# A minibinder against a Pseudomonas response regulator

A tryptophan near the N terminus marks this site on a Pseudomonas two-component response regulator. Nearby, a helix presents aliphatic side chains, a tyrosine and charges of both signs.

Target sequence: MIASWESVGRIDGNVVIVEDDPTLLRITQYIVEELGAKTVTFETADQALEYLVQSSLHCCIVIADYGVPGQINGMDLVRIVREKWPSVKTLLMSGYPLLPETVPYPTVYLPKPWTVDQLLFSISRLLRPGTPDQKL

Starting minibinder: MTKAEEILDEFLNGPDIAPEKEVRILEANGIPFQERFQAFLRYPGPTDAQIRKFHRIMRFAHEREVRLNNQ

A model of the two together, with the target as the first chain:
């Protein structure tokens, strides 16, 4: 089953996106905005964390690439978000293979390269908490 | 340069065409949307207008693939 835009649902709130590839950042931003979100984008996890410390109240989702430059990486950011703001949902993307058990629960892990379908399905999992893990 | 890259370049630099027509061109050339998406990610320095142009068809091409896979 391939996920459609309509089947994912609407995002009500701000989505923080951390990605240092400017083309992928803008495409991800456009996809997420089609679902109703406002987006705030950063090229480093350091900048995203600074933003969240000041402004997390309206953030509902953090989408972070593992391999961004700076003092912390995307995995570090996701761990901090899970600890400090547990109501904020997390999606971790990586072009480097990660062991699933290293990803903080309940973070959704999305390996690169991804398809539009895979991103939409990952977001649908974030919007429906408690969905059982399924082999895809 | 791949065929997907050639078609993408013509699309990004040419006149706007209906999304249905562009999807037909991809089908005629046997190019799956994922290959076209990856070609766009490799496109050097796209302008904001080119990104918006690519984004406009992305939803149509994806929704067509959903219909074909779910039938």
């Amino acid at each position: 089953m391939i996920a459609s835009w309509e089947s994912v649902g609407r995002i009500d709130g701000n989505v923080v996106i951390v990605e240092d590839d400017p083309t992928l950042l803008r495409i991800t931003q456009y996809i997420v905005e089609e679902l109703g979100a406002k987006t705030v984008t950063f090229e480093t996890a350091d900048q995203a964390l600074e933003y969240l410390v000041q402004s997390s109240l309206h953030c509902c989702i953090v989408i972070a690439d593992y391999g961004v430059p700076g003092q912390i990486n995307g995995m570090d950011l996701v761990r901090i978000v899970r600890e400090k703001w547990p109501s904020v949902k997390t999606l971790l993307m990586s072009g480097y293979p990660l062991l699933p058990e290293t990803v903080p629960y309940p973070t959704v892990y999305l390996p690169k390269p991804w398809t539009v379908d895979q991103l939409l399905f990952s977001i649908s999992r974030l919007l429906r908490p408690g969905t059982p893990d399924q082999k895809l | 340069m791949t065929k997907a890259e050639e078609i993408l370049d013509e699309f990004l630099n040419g006149p706007d065409i209906a999304p249905e027509k562009e999807v037909r061109i991809l089908e005629a050339n046997g190019i799956p949307f994922q290959e076209r998406f990856q070609a766009f990610l490799r496109y050097p320095g796209p302008t904001d207008a080119q990104i918006r142009k690519f984004h406009r068809i992305m939803r149509f091409a994806h929704e067509r693939e959903v219909r074909l896979n779910n039938q």

Every structure and outcome here comes from computation; no affinity is measured.

Initially, binder helix 3 lies against the target's T23, L24, I27 and W114, while helix 4 runs from the target's R26 past Y30 and W5 to I2. Mutations are always in the binder, and each design is built on, and compared with, the best design so far.

## Around the target's R26 and Y30

F40L with D48E is predicted to be helpful. In helix 3, leucine covers the target's T23 and I27 as phenylalanine did. At the start of helix 4, glutamate keeps the salt bridge to target R26 and, one carbon longer, also hydrogen-bonds to Y30. Either mutation could be responsible, and both carry forward.

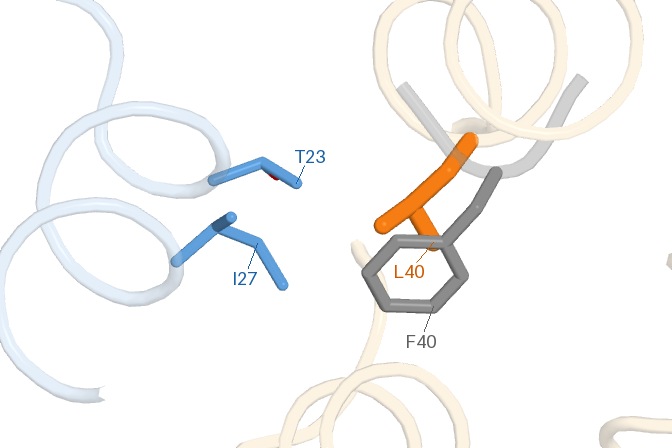
F40L beside target T23 and I27, with the old side chain gray, the new one orange and target residues blue. Here and below, any dashes link polar atoms that lie close in one sampled model; the text goes by what most predictions agree on, which may be fewer bonds.

With R52S and E65P, computed binding goes down. The pose shifts: serine hydrogen-bonds to target R26 where arginine lay against Y30, and position 65 loses target I2. Proline, lacking a backbone NH, may also distort helix 4.

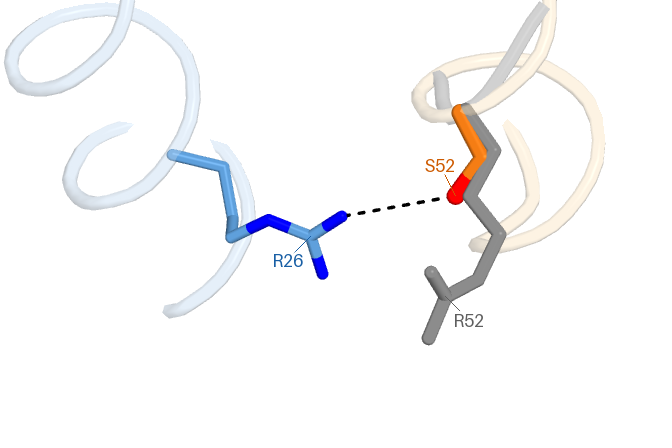
R52S near target R26, with the old binder laid onto the new pose.

## Along helix 4 and beside the target's W114 loop

The design carrying E48D and H62N is predicted to bind worse. Aspartate keeps the bridge to target R26 but drops the bond to Y30. Asparagine retains histidine's contact with target W5 and its hydrogen bond to the A3 backbone, yet loses V116 and D117, perhaps for want of a ring.

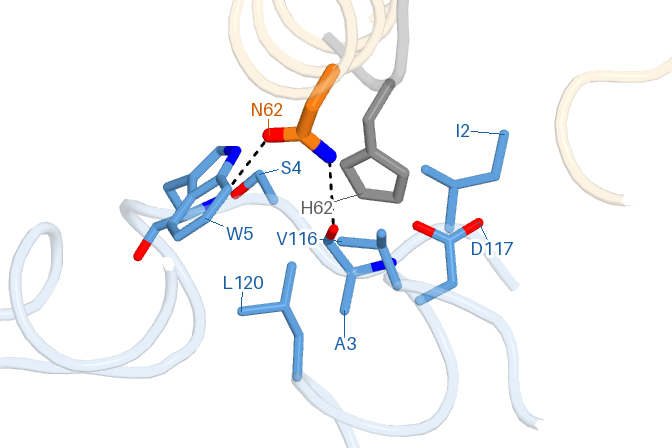
H62N among target A3, W5, V116 and D117.

Q34N with R52Q is predicted to be harmful. The binder's Q34, in helix 3, only grazes the target loop from P113 to T115, whereas asparagine rests on T115. Glutamine at 52 still meets target Y30. Lost positive charge might matter, but the contacts offer no clear explanation.

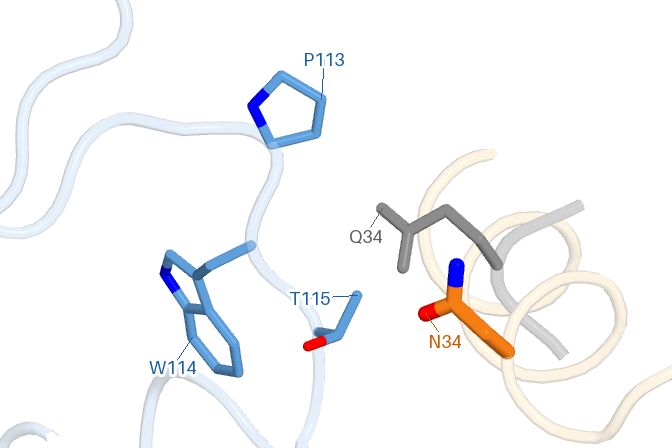
Q34N beside target P113, W114 and T115.

Computed binding falls sharply with Q34Y and R59N. No reliable pose emerges. Previously the binder's R59 lay against target W5 and paired with target E34, which short, neutral asparagine is unlikely to reproduce. Tyrosine could also crowd the target's loop.

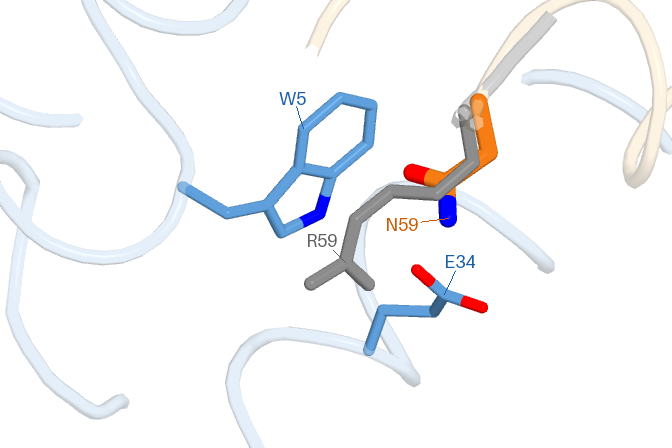
R59N near target W5 and E34, with the variant laid onto the earlier pose.

M58L and E63T together are predicted to bind worse. Leucine keeps target I27 and V116 but exchanges I31 for W5, while threonine loses glutamate's hydrogen bond to the W5 backbone. Flexible methionine may fit this hydrophobic patch better, though threonine's low helix propensity is another candidate.

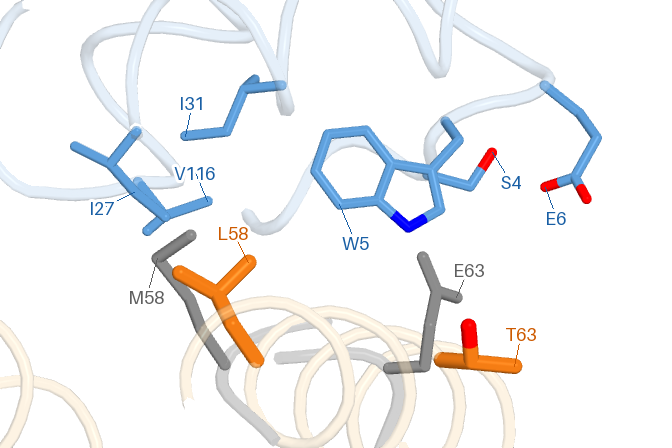
M58L and E63T near target W5, I27, I31 and V116.

For R36L with R52K, computed binding goes up substantially. Position 36, in helix 3, has no lasting target contact before or after, and lysine lies against target Y30 much as arginine did. The binder's H62 gains target L120, but the contacts hardly account for so large a change. Both mutations are kept.

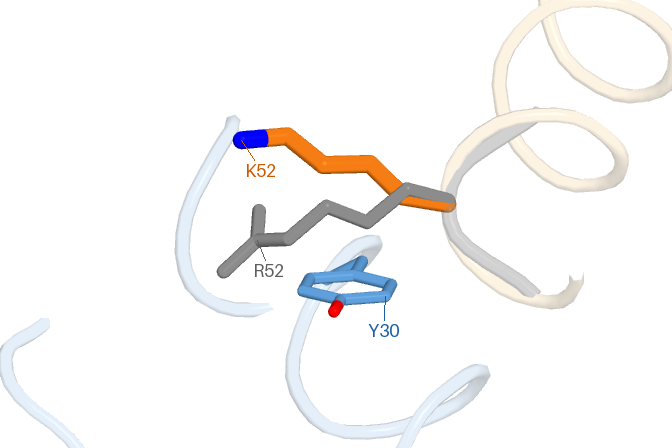
R52K against target Y30.

## Around the target's W5

Q34E with H62G is predicted to be very harmful. The complex cannot be modelled with confidence. In the best design so far, the binder's Q34 donates a hydrogen bond to the target's W114 backbone, which charged glutamate cannot do. Glycine removes the ring that touches target A3, W5, V116, D117 and L120, and may loosen helix 4.

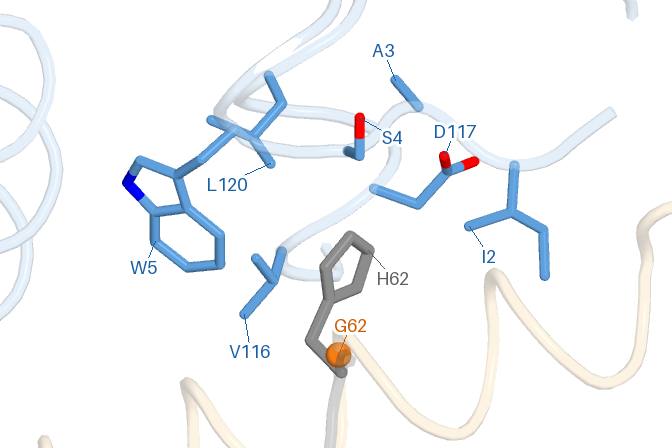
H62G near target A3, W5, V116, D117 and L120, with the variant laid onto the earlier pose.

Introducing R59K and V66A lowers computed binding. Lysine preserves both the contact with target W5 and the salt bridge to target E34, while alanine keeps I2 but loses S4. The smaller side chain at 66 may be the cost, or arginine's flat guanidinium may suit the indole better.

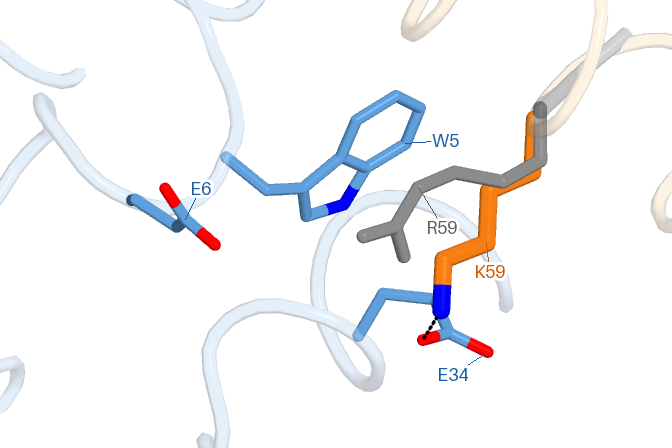
R59K between target W5 and E34.

The combination of P15E and H55Y is predicted to bind better. Loop position 15 stays off the interface. In mid-helix 4, histidine reached only the target's Y30 and E34; tyrosine adds W5, I27 and I31 and hydrogen-bonds to E34. A larger ring with a polar tip plausibly suits this greasy patch with its acidic edge, although the mutations are not tested separately. Both join the best design so far.

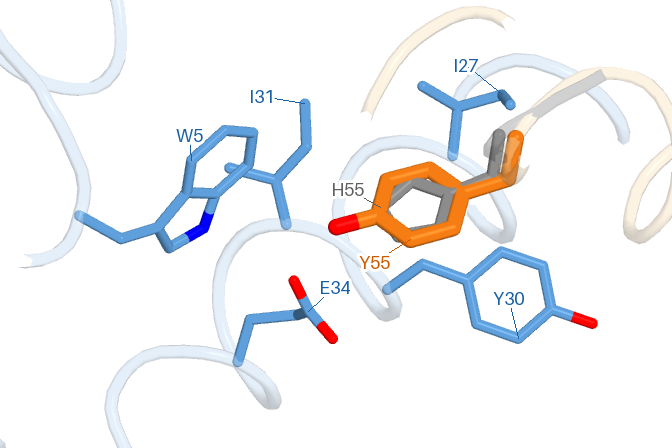
H55Y among target W5, I27, Y30, I31 and E34.

With H62W and N70W, computed binding drops. W62 spreads onto target I2, S4 and L120 and hydrogen-bonds to D117, but gives up the A3 backbone bond. W70 touches target M1 instead of bonding to the I2 backbone, and the binder's V66 loses I2 and S4. Added bulk apparently fails to repay those losses.

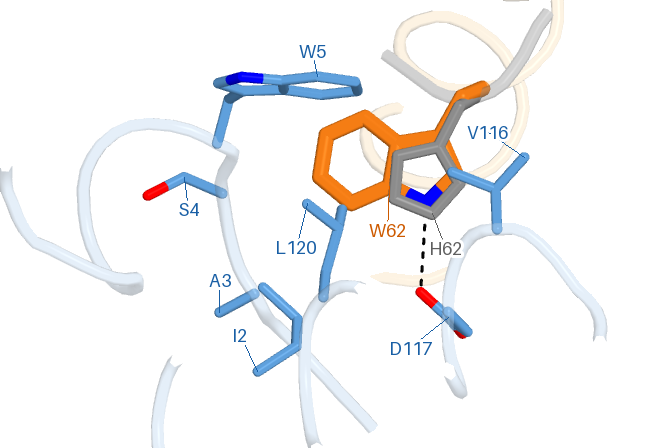
H62W among target I2, A3, S4, W5, V116, D117 and L120.

## Across the target's R26-to-E34 helix

E10R with E48D is predicted to be harmless, with no real gain. Position 10, in helix 1, makes no persistent target contact. Aspartate again keeps the bridge to target R26 and loses the Y30 bond. That bond therefore looks dispensable here, hinting that H62N caused the earlier decline. Neither mutation is adopted.

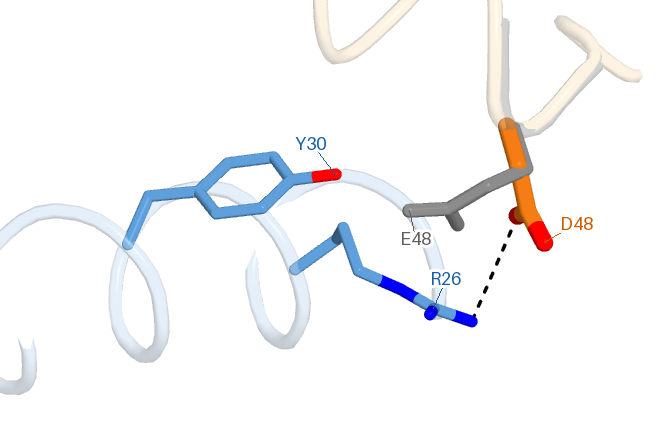
E48D beside target R26 and Y30.

L41Y and R59I are predicted to bind much worse. There is no trustworthy pose to inspect. The binder's L41 had nestled against target T23 and L24, where tyrosine may be too large, and isoleucine cannot replace arginine's salt bridge to target E34.

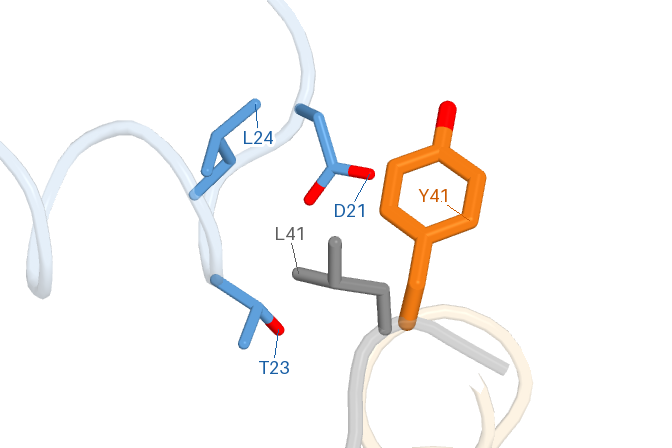
L41Y near target D21, T23 and L24, with the variant laid onto the earlier pose.

Pairing R59M with E63R sends computed binding down. Methionine touches target W5 and V116 but abandons target E34. R63, still against W5, takes over that salt bridge. Supplying the charge from one helical turn away is apparently not enough.

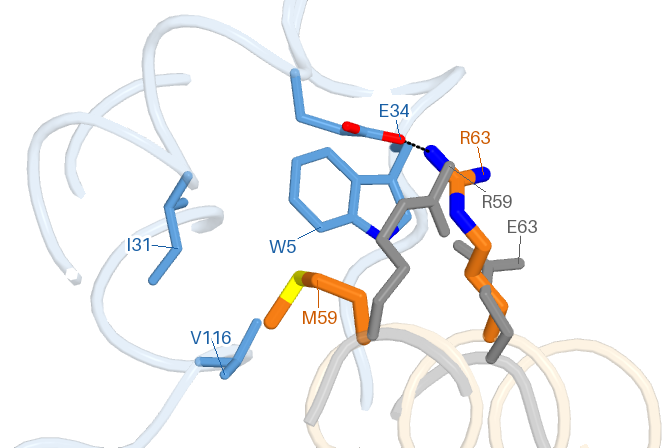
R59M and E63R near target W5, E34 and V116.

## Around the target's T23 and I27

P46Y with I51V is predicted to be harmful. Proline, in the loop before helix 4, sat on target T23; tyrosine merely brushes R26. Valine keeps isoleucine's partners, target T23, R26 and I27, with one carbon fewer. Looser packing or a more flexible loop could be responsible.

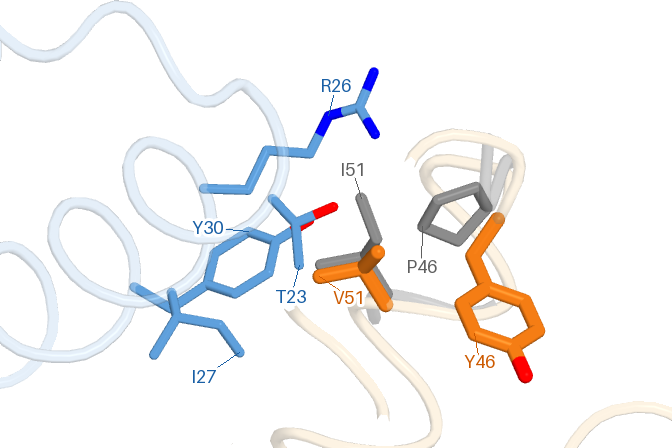
P46Y and I51V near target T23, R26, I27 and Y30.

Computed binding goes down steeply with E48T and M58R. No dependable pose is found. Threonine cannot form a salt bridge with target R26, and arginine brings charge to where methionine met target I27, I31 and V116, probably a costly place to bury it.

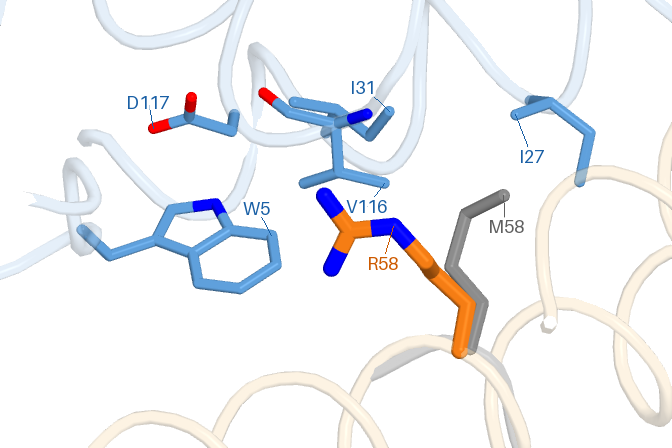
M58R near target I27, I31 and V116, with the variant laid onto the earlier pose.

F37Q with L40F is predicted to bind far worse. The binder's F37 covered target L24, I27 and W114; glutamine offers only a hydrogen bond to the W114 backbone, while the binder's Q34 loses its own. F40 meets target T23 and I27 as leucine did. Since the starting design accommodates F40, losing the ring at 37 is the likelier main cause.

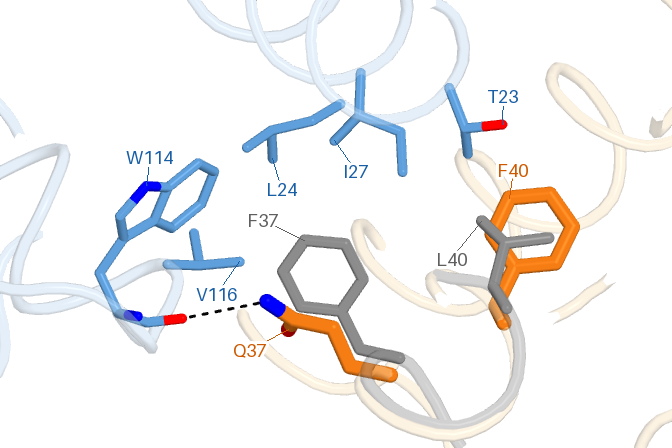
F37Q and L40F near target T23, L24, I27 and W114.

## What this target wants

The best design overall carries P15E, R36L, F40L, D48E, R52K and H55Y. It is predicted to bind far better than the start, with a confidently modelled interface.

Final sequence: MTKAEEILDEFLNGEDIAPEKEVRILEANGIPFQELFQALLRYPGPTEAQIKKFYRIMRFAHEREVRLNNQ

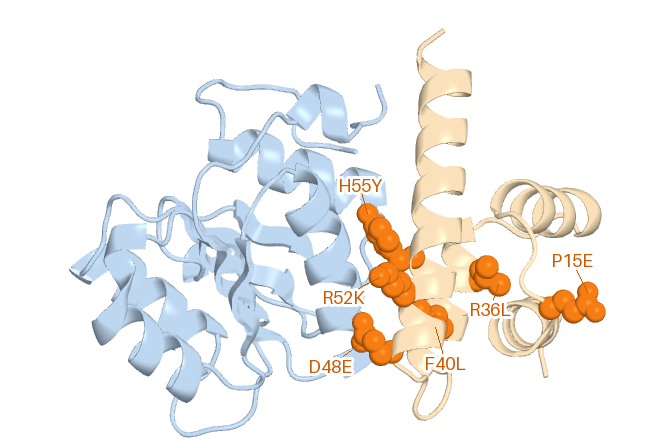
The final complex, with the target pale blue, the binder pale orange and side chains that differ from the start as orange spheres.

Because mutations come in pairs, individual preferences remain inferences. The predictions favor a hydrophobic center over the target's L24, I27, I31 and V116, supplied by binder F37, L40, L41, I51 and M58, with Y55 extending it toward target W5 and E34.

At the rim, they favor an acid at binder position 48 for target R26, lysine at 52 against Y30, and arginine at 59 between target W5 and E34. Compact H62 and the amides of binder Q34 and N70 bond to the target's backbone, while P46 and V66 cover its T23 and I2.

The predictions argue against polar or charged side chains at binder positions 37 and 58, extra bulk at 41, and proline late in helix 4. Every design that replaces the binder's Q34, R59 or H62 is predicted to bind worse, even when the substitute is similar or reaches more of the target.